The target is an ArsR family transcriptional regulator from Haloferax sulfurifontis. The site addressed here is a short loop carrying an arginine, flanked by helices with acidic side chains and a small hydrophobic patch on neighbouring strands.

Target sequence: MAMDLEYDGGGSSENALEKLLTPVSKVSILRALLDARVPMNPTDICETAGLSKNAWYDNAEDLIDLGAVKKVGDAGNSPIYMANRENELVRALERVYDIAAARDRDDPADKAMLDVPDELLSDDG

Starting antibody Fv: VH: QVQLQESGPGLVKPSETLSLTCTVSGYSISSGSLWGWIRQPPGKGLEWIGSIYSFGYAEYNPSLKTRVTISVDTSKNQFSLKLSSVTAADTAVYYCARDGYRIIKGSGRTFLRLDIWGQGTMVTVSS VL: QSALTQPPSASGSPGQSVTISCTGTSSEFGRYNDVSWYQQHPGKAPKLMIYEVSKRPSGVPDRFSGSKSGNTASLTVSGLQAEDEADYYCSSHPKGPYLVFGGGTKLTVL

Here is the predicted structure of the unmutated complex.
Amino acid sequence: MAMDLEYDGGGSSENALEKLLTPVSKVSILRALLDARVPMNPTDICETAGLSKNAWYDNAEDLIDLGAVKKVGDAGNSPIYMANRENELVRALERVYDIAAARDRDDPADKAMLDVPDELLSDDG
Amino acid sequence: QVQLQESGPGLVKPSETLSLTCTVSGYSISSGSLWGWIRQPPGKGLEWIGSIYSFGYAEYNPSLKTRVTISVDTSKNQFSLKLSSVTAADTAVYYCARDGYRIIKGSGRTFLRLDIWGQGTMVTVSS
Amino acid sequence: QSALTQPPSASGSPGQSVTISCTGTSSEFGRYNDVSWYQQHPGKAPKLMIYEVSKRPSGVPDRFSGSKSGNTASLTVSGLQAEDEADYYCSSHPKGPYLVFGGGTKLTVL
């Protein structure tokens, strides 16, 4: 019974869903890219997802290898990425996100954010 | 100033492929905007056909998806529409447009709108 | 057919105000709140008049205003002038780059 709580040193045998959704930083990255609807560089992804640059670099390879995120070009010296909507798992997660966002529409924090002046929100530099 | 201009044959025979090109001037198509095709049958309303990013990803109106292809040629600053197996129902004025966006830093929320339109070109499907 | 619903016509006298409605479901508007309004004179391309529900592009007079309450968006044209006689279309982007238009409203200035 204590053995059920021990770390499994056998490595990662996660299925694709578990690998896509763990750690929660991957969920935050996917949500940011799905919500943006435009390509983003790592700085913008991290800022939008509320993550450090390290969290992006720790998780990006798995997301790309699973085909959930793809590099779509460069903006200046920075690579830019999108959620890969040709991936069926991504399409299903977008559906989940849309349902969850609809339930959160009446959240006062979401309403307050929509009322923030554009100049304040767009001045991040 | 950014300008969009549609070009292509004004007359297409039934069952053939309608092919149009939009030439963008005063703005680089590769600057990340979304580029759209909209049509309007005579005396009727506007219908979105599909849109494409400069890197080649496109989304289409589900009612047309099996017959439509949109492509982009960044070296010519152009994007194109092909609509296969046309019938008289495809007779319309065809517009290209820029679907401009604004993104809010921090949240990543985007807002889209068709801020620049071409003049439109009439395509008639007739024998 | 899940298109946004507009009245087919509206009218007003010079100097009056007219409001054109645009009604849809929550899914037809989506969660992005990017309702736009386009003016189209006969034989011309549509012109963006309102975006993001209530914002005006540069060069659009402030007598054009937009609002949204629940699942109804509205375009109000105050101080009607003869040149306001045109067709008006609402639109939204309910999901991704997907774009939906209303059926259009013919505005007549009496």
């Amino acid at each position: 019974m204590a053995m059920d709580l021990e770390y499994d040193g056998g490595g990662s045998s996660e299925n694709a869903l578990e690998k896509l959704l763990t750690p929660v930083s991957k969920v935050s990255i996917l949500r940011a890219l799905l919500d943006a609807r435009v390509p983003m560089n790592p700085t913008d992804i991290c800022e939008t997802a509320g993550l450090s640059k390290n969290a992006w670099y720790d998780n990006a390879e798995d997301l790309i290898d699973l085909g959930a995120v793809k590099k779509v070009g460069d903006a200046g010296n920075s690579p830019i990425y999108m959620a890969n909507r040709e991936n069926e798992l991504v399409r299903a997660l977008e559906r989940v996100y849309d349902i969850a966002a609809a339930r959160d529409r009446d959240d006062p924090a979401d309403k307050a954010m929509l009322d923030v002046p554009d100049e304040l929100l767009s001045d991040d530099g | 100033q950014v300008q969009l201009q549609e070009s292509g044959p004004g007359l297409v025979k039934p069952s053939e492929t309608l092919s149009l090109t939009c030439t963008v001037s005063g703005y680089s198509i590769s600057s990340g905007s979304l580029w759209g095709w909209i049509r309007q049958p005579p005396g009727k309303g506007l219908e979105w056909i599909g849109s494409i990013y400069s890197f080649g990803y496109a989304e289409y109106n589900p009612s047309l998806k099996t017959r439509v292809t949109i492509s982009v040629d960044t070296s010519k600053n152009q994007f194109s529409l092909k609509l296969s197996s046309v019938t008289a129902a495809d007779t319309a004025v065809y517009y290209c447009a820029r679907d401009g966006y604004r993104i809010i830093k921090g949240s990543g929320r985007t807002f889209l709108r068709l801020d620049i339109w071409g003049q439109g070109t009439m395509v008639t499907v007739s024998s | 057919q899940s298109a946004l619903t507009q009245p087919p016509s509206a009218s007003g006298s010079p100097g009056q105000s007219v409001t054109i409605s645009c009604t849809g479901t929550s899914s037809e508007f989506g969660r992005y709140n990017d309702v736009s309004w386009y003016q189209q004179h006969p034989g011309k391309a549509p012109k963006l008049m309102i975006y993001e529900v209530s914002k005006r592009p540069s060069g659009v007079p402030d007598r054009f205003s937009g609002s949204k309450s629940g699942n109804t968006a509205s375009l109000t044209v105050s101080g009607l002038q003869a040149e306001d006689e045109a067709d008006y279309y609402c639109s939204s982007h309910p999901k991704g780059p997907y774009l939906v238009f209303g059926g259009g409203t013919k505005l007549t200035v009496l």

All structures here were computed, and each verdict on binding is a prediction from a modelled interface, not a measurement. Binder residues carry H: or L: for the heavy or light chain, while target residues have no prefix. Numbering is sequential along each chain.

In the starting model, which served as the first baseline, H:Tyr53, H:Thr110, H:Leu112, L:Tyr32, L:Asp34 and L:His93 surrounded the target's Arg37.

## Candidate 1: L:Arg31Gln

L:Arg31, in CDR-L1, formed salt bridges with Asp35 and Asp98. With glutamine there, interaction with the target was predicted to be disfavoured. No reliable pose emerged, but losing a positive charge beside these acidic residues was a plausible cause.

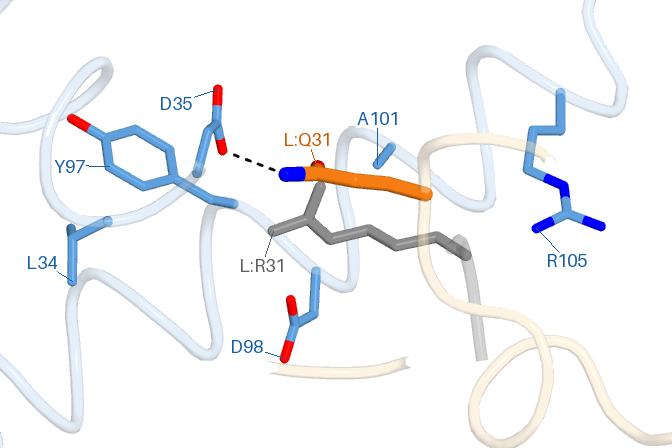
L:Arg31Gln near Asp35, Tyr97 and Asp98, with the old side chain gray, the new one orange and target residues blue. These views use one predicted model apiece and draw its polar contacts as dashes; the description keeps to bonds found in a majority of the models.

## Candidate 2: H:Tyr53Arg and H:Phe55Met

In CDR-H2, H:Tyr53 hydrogen-bonded to the Arg37 backbone and rested against Met82, while H:Phe55 covered Pro39 and Val72. Replacing both sent predicted binding down. The model could not place the variant with confidence. Aromatic rings may suit this patch better than flexible chains, though neither substitution was isolated.

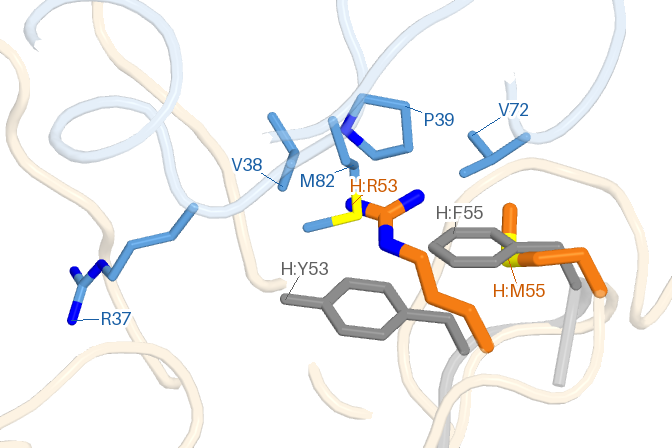
H:Tyr53Arg and H:Phe55Met overlaid on the baseline pose, near Arg37, Pro39, Val72 and Met82.

## Candidate 3: H:Arg109Lys and H:Leu112Glu

In CDR-H3, H:Arg109 grazed Asp35 and H:Leu112 lay against Arg37. The variant was predicted to perform worse than the baseline, and its pose was uncertain. Glutamate can pair with arginine, but here it may have cost useful packing and crowded the acidic L:Asp34. The lysine could also have contributed.

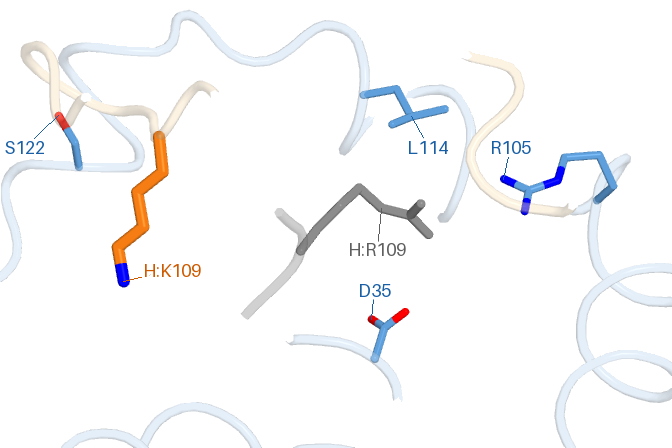
H:Arg109Lys overlaid on the baseline pose, near Asp35, Arg105 and Leu114.

## Candidate 4: H:Thr110Trp and L:Arg31Asp

H:Thr110 hydrogen-bonded to Ala36 and Arg37 and touched Val38, while L:Arg31 paired with Asp35 and Asp98. Under these substitutions, the modelled interaction was disfavoured. There was no dependable pose to inspect. Tryptophan may have been too bulky for the threonine's place, and aspartate probably faced like charges.

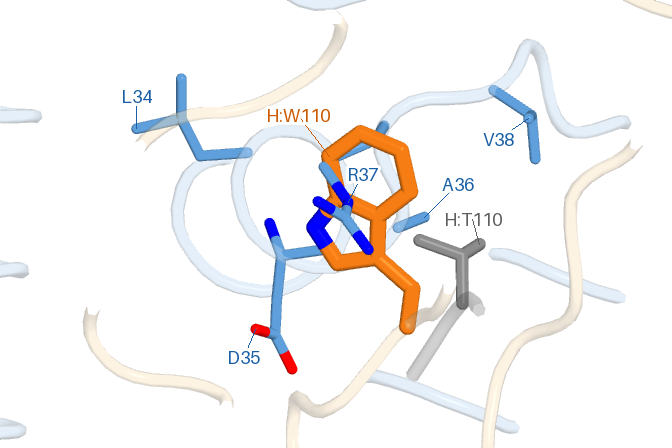
H:Thr110Trp overlaid on the baseline pose, beside Ala36, Arg37 and Val38.

## Candidate 5: H:Ile103Arg

H:Ile103, in CDR-H3, only brushed Val38. Putting arginine there raised predicted binding, and this candidate became the baseline.

The arginine packed against Val38, formed a salt bridge with Asp44 and shared a backbone hydrogen bond with Ser122. H:Lys105 gained contacts from Glu119 to Leu121, while H:Thr110 let go of Ala36. Arginine probably suited the position because its long stem could pack while its charged tip reached an acid.

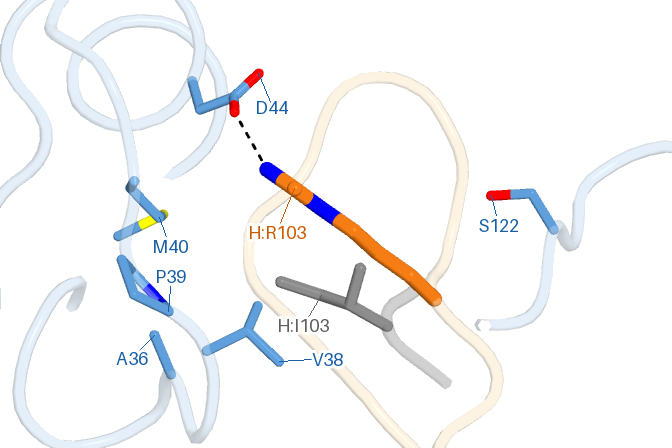
H:Ile103Arg with Val38, Asp44 and Ser122.

## Candidate 6: L:Tyr32Phe and L:Lys95Arg

L:Tyr32 lay against Asp35 and Arg37 and hydrogen-bonded to the Asp35 backbone. L:Lys95, in CDR-L3, touched Glu94. The variant outperformed the baseline in the prediction, and both substitutions were kept.

The new side chains preserved the packing, without the tyrosine's hydrogen bond. H:Arg109 settled against Asp35, and H:Thr110 gained hydrogen bonds to the Asp35 and Ala36 backbones. Removing the hydroxyl may have made room for CDR-H3, but the credit belonged to the pair.

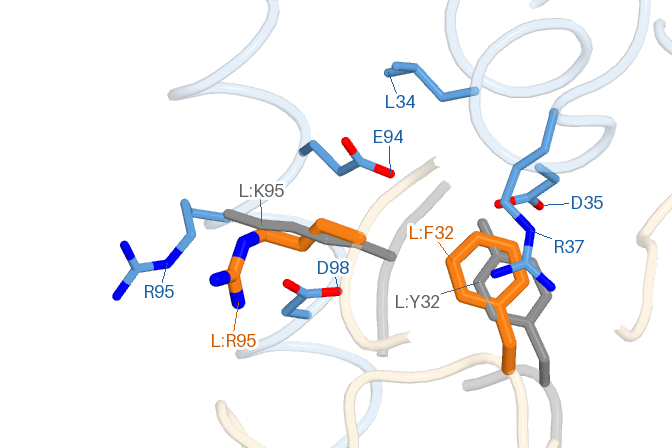
L:Tyr32Phe and L:Lys95Arg with Asp35, Arg37, Glu94 and Asp98.

## Candidate 7: H:Leu34Ile

H:Leu34, in CDR-H1, had no consistent contact with the target. With isoleucine, the predicted interaction was essentially unaffected, so leucine stayed. The new residue just grazed Arg37, and gains and losses elsewhere appeared to balance.

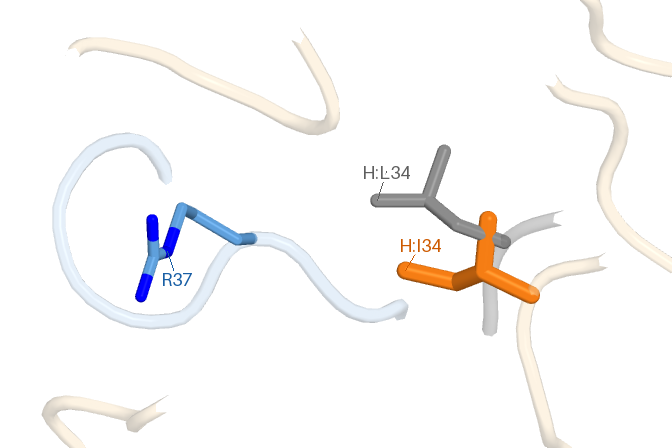
H:Leu34Ile beside Arg37.

## Candidate 8: H:Phe111Pro and L:Leu99Ala

H:Phe111, in CDR-H3, rested on Val116 and Leu121, while L:Leu99, in CDR-L3, made no lasting target contact. With both replaced, predicted binding went up, and the pair joined the baseline.

Proline only skimmed Arg37, and alanine stayed out of contact. The pose shifted, giving H:Glu59 a salt bridge with Arg85 while H:Tyr27 and H:Arg102 lost contacts with the target's tail. Proline may have stiffened CDR-H3 in a useful shape, although the contacts alone did not explain the gain or separate the substitutions.

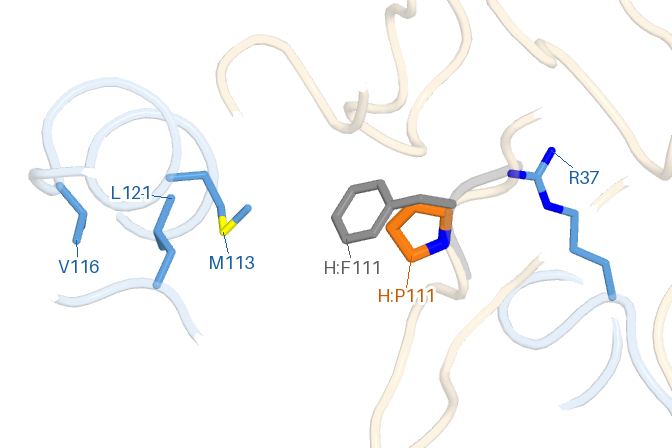
H:Phe111Pro with Arg37, Met113, Val116 and Leu121.

## Candidate 9: H:Ile104Leu

H:Ile104, in CDR-H3, had no stable target contact. With leucine, interaction was predicted to be strongly disfavoured. Leucine made no such contact either, but the binder shifted, separating H:Tyr53 from Met82 and breaking the H:Glu59 salt bridge and the H:Thr110 hydrogen bond to Asp35. Side-chain branching may have influenced the loop's shape.

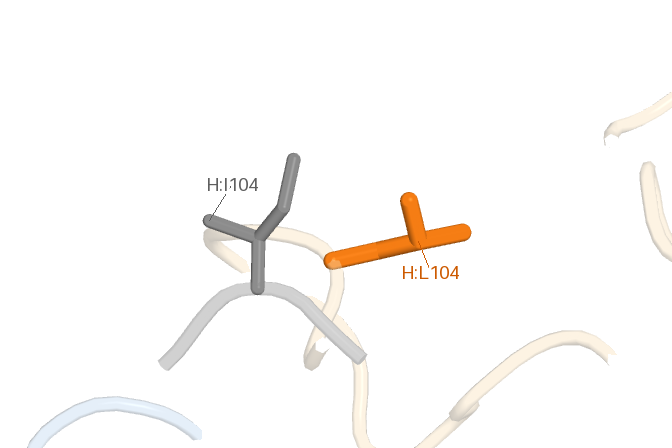
H:Ile104Leu, with no target residue close enough to draw.

## Candidate 10: H:Ile104Leu and L:Tyr98Leu

Like H:Ile104, L:Tyr98 in CDR-L3 did not regularly touch the target. The double variant was predicted to perform on par with the baseline and was not adopted. The pose moved, yet neither leucine engaged the target. The light-chain substitution apparently offset the heavy-chain one, for reasons the contacts did not reveal.

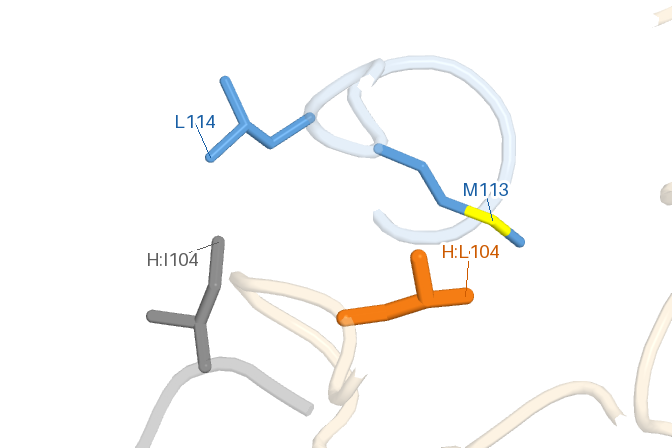
H:Ile104Leu near Met113 and Leu114, with the baseline binder overlaid on the new pose.

## Candidate 11: H:Gly108Phe and L:Phe32Lys

H:Gly108, in CDR-H3, lightly touched Asp35, Ala36 and Thr48, and L:Phe32 lay against Asp35 and Arg37. Under this pair, the computed interaction was heavily disfavoured, with no trustworthy pose. A ring may not have fitted where glycine sat, and lysine would have brought positive charge next to Arg37. Either could have been responsible.

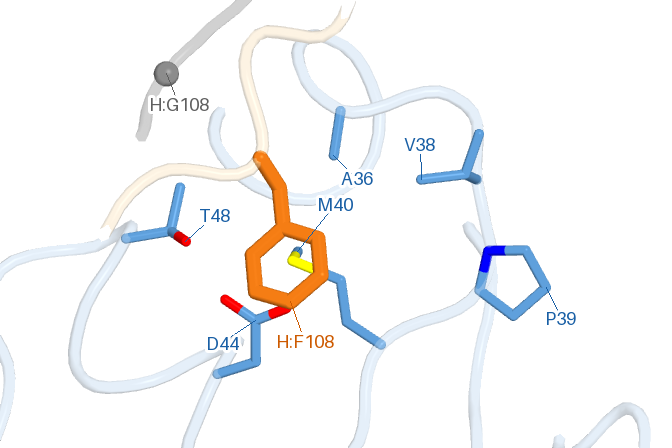
H:Gly108Phe overlaid on the baseline pose, near Ala36, Asp44 and Thr48.

## Candidate 12: H:Phe55Arg and L:Gly96Glu

H:Phe55 covered Pro39, Val72 and Met82, while the backbone of L:Gly96, in CDR-L3, hydrogen-bonded to Arg37. Making both substitutions lowered predicted binding.

In a shifted pose, the arginine touched Ala75 and the glutamate touched Arg85. H:Tyr53 lost its hold on Arg37 and Met82. Fresh packing around Val38 apparently could not repay the losses at the hydrophobic patch and the glycine.

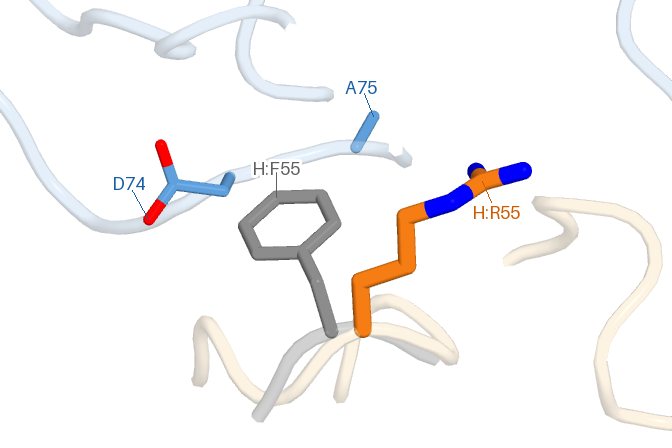
H:Phe55Arg near Asp74 and Ala75, with the baseline binder overlaid on the new pose.

## Candidate 13: L:Phe32Asp

The L:Phe32 ring sat against Asp35 and Arg37. The aspartate variant performed far worse than the baseline in the prediction. It did form a salt bridge with Arg37, but the pose shifted, and both this position and H:Arg109 stopped packing against Asp35. The ring's broad surface probably mattered more than an added charge pair, especially so near a target acid.

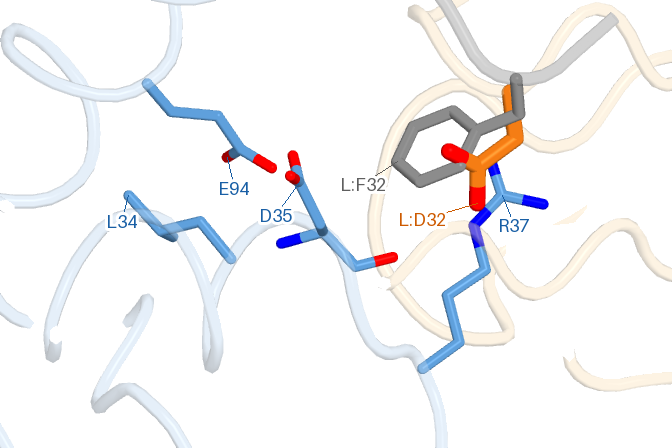
L:Phe32Asp with Leu34, Asp35, Arg37 and Glu94.

## Candidate 14: H:Tyr53Lys

H:Tyr53 hydrogen-bonded to the Arg37 backbone and nestled against Pro39 and Met82. With lysine, interaction was predicted to be strongly disfavoured. The binder adopted a different pose, with lysine against Val38. Tyrosine's combination of rigid ring and hydroxyl probably helped set the docking geometry.

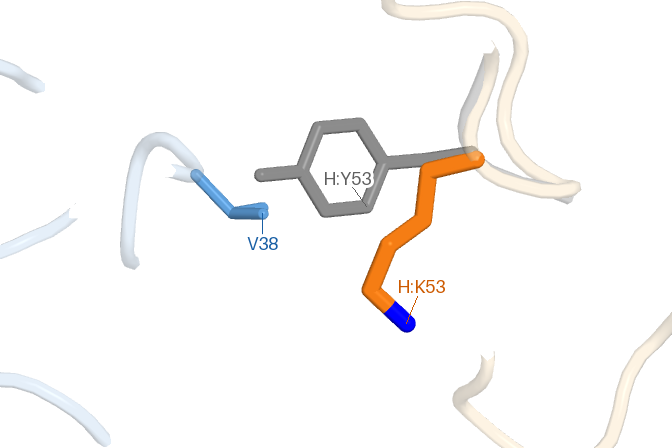
H:Tyr53Lys beside Val38, with the baseline binder overlaid on the new pose.

## Candidate 15: H:Arg103Lys and L:Pro57Gly

H:Arg103 formed a salt bridge with Asp44 and a hydrogen bond with Thr48. L:Pro57, in CDR-L2, had no persistent target contact. These substitutions sent predicted binding sharply down.

The pose shifted, and lysine engaged Ser122 and Asp124 instead. Positive charge alone may not replace arginine's wider hydrogen-bonding tip, though the glycine's added flexibility could also have mattered.

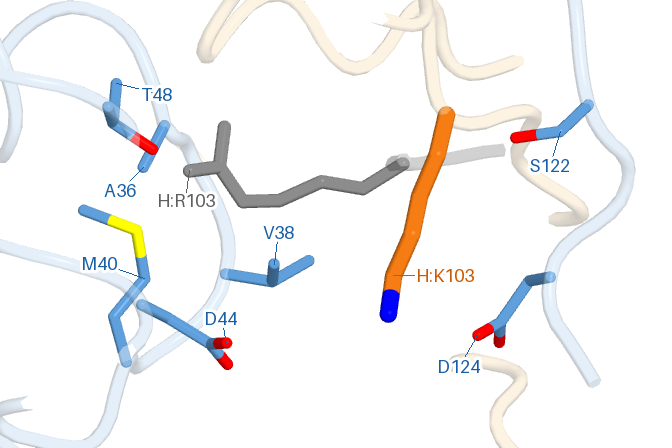
H:Arg103Lys with Asp44, Thr48, Ser122 and Asp124.

## Candidate 16: L:Phe32Tyr and L:Arg95Lys

This pair restored the starting residues. L:Phe32 had packed against Asp35 and Arg37, while L:Arg95 sat near the like-charged Arg85. The variant was predicted to perform far worse than the baseline.

Tyrosine hydrogen-bonded to the target's Leu34 backbone and kept Asp35 but left Arg37, while lysine merely grazed Asp98. The pose moved and H:Glu59 lost its salt bridge. The hydroxyl may have drawn the ring out of place, but again the substitutions were not separated.

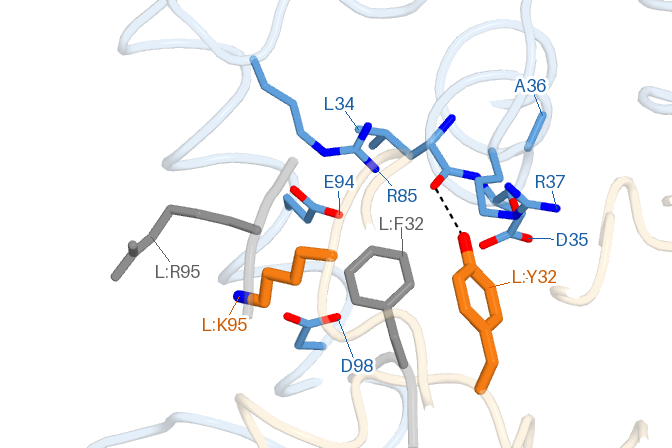
L:Phe32Tyr and L:Arg95Lys with the target's Leu34, Asp35, Arg37, Arg85 and Asp98.

## Candidate 17: L:Gly96Arg

L:Gly96 held Arg37 through a backbone hydrogen bond. With arginine there, predicted binding fell steeply. The new residue scarcely reached Glu94 and lost that bond, and the shifted pose broke the H:Glu59 salt bridge. This turn may need glycine's small size or backbone freedom, which would also fit the earlier glutamate result.

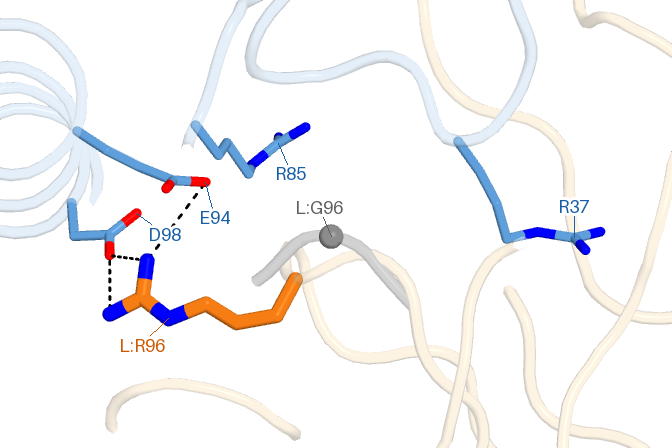
L:Gly96Arg with Arg37, Arg85, Glu94 and Asp98.

## The resulting design

Candidate 8 was the best overall, predicted to bind far better than the start. It carried H:Ile103Arg, H:Phe111Pro, L:Tyr32Phe, L:Lys95Arg and L:Leu99Ala.

Final sequence: VH: QVQLQESGPGLVKPSETLSLTCTVSGYSISSGSLWGWIRQPPGKGLEWIGSIYSFGYAEYNPSLKTRVTISVDTSKNQFSLKLSSVTAADTAVYYCARDGYRRIKGSGRTPLRLDIWGQGTMVTVSS VL: QSALTQPPSASGSPGQSVTISCTGTSSEFGRFNDVSWYQQHPGKAPKLMIYEVSKRPSGVPDRFSGSKSGNTASLTVSGLQAEDEADYYCSSHPRGPYAVFGGGTKLTVL

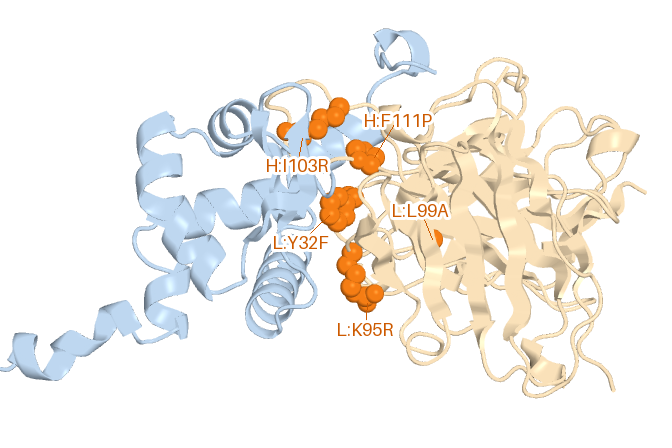
The whole final complex, with the target pale blue, the binder pale orange and side chains that differ from the start as orange spheres.

The predictions favoured a binder that enclosed Arg37, with packing from L:Phe32 and H:Leu112, a salt bridge from L:Asp34, and backbone hydrogen bonds from H:Thr110, L:His93 and L:Gly96. Beside it, they favoured aromatic H:Tyr53 and H:Phe55 over the patch formed by Pro39, Val72 and Met82.

Around that core, the preferred design matched charges: L:Arg31 with Asp35, Glu94 and Asp98, H:Arg103 with Asp44, and H:Glu59 with Arg85. H:Pro111 with L:Ala99, and L:Phe32 with L:Arg95, were supported only as pairs.

The predictions argued against trading the aromatic rings for charged side chains, removing the positive charge of L:Arg31, or enlarging L:Gly96 and possibly H:Gly108 and H:Thr110. Even conservative substitutions away from the target deserved caution, since they could unsettle the modelled fit around Arg37.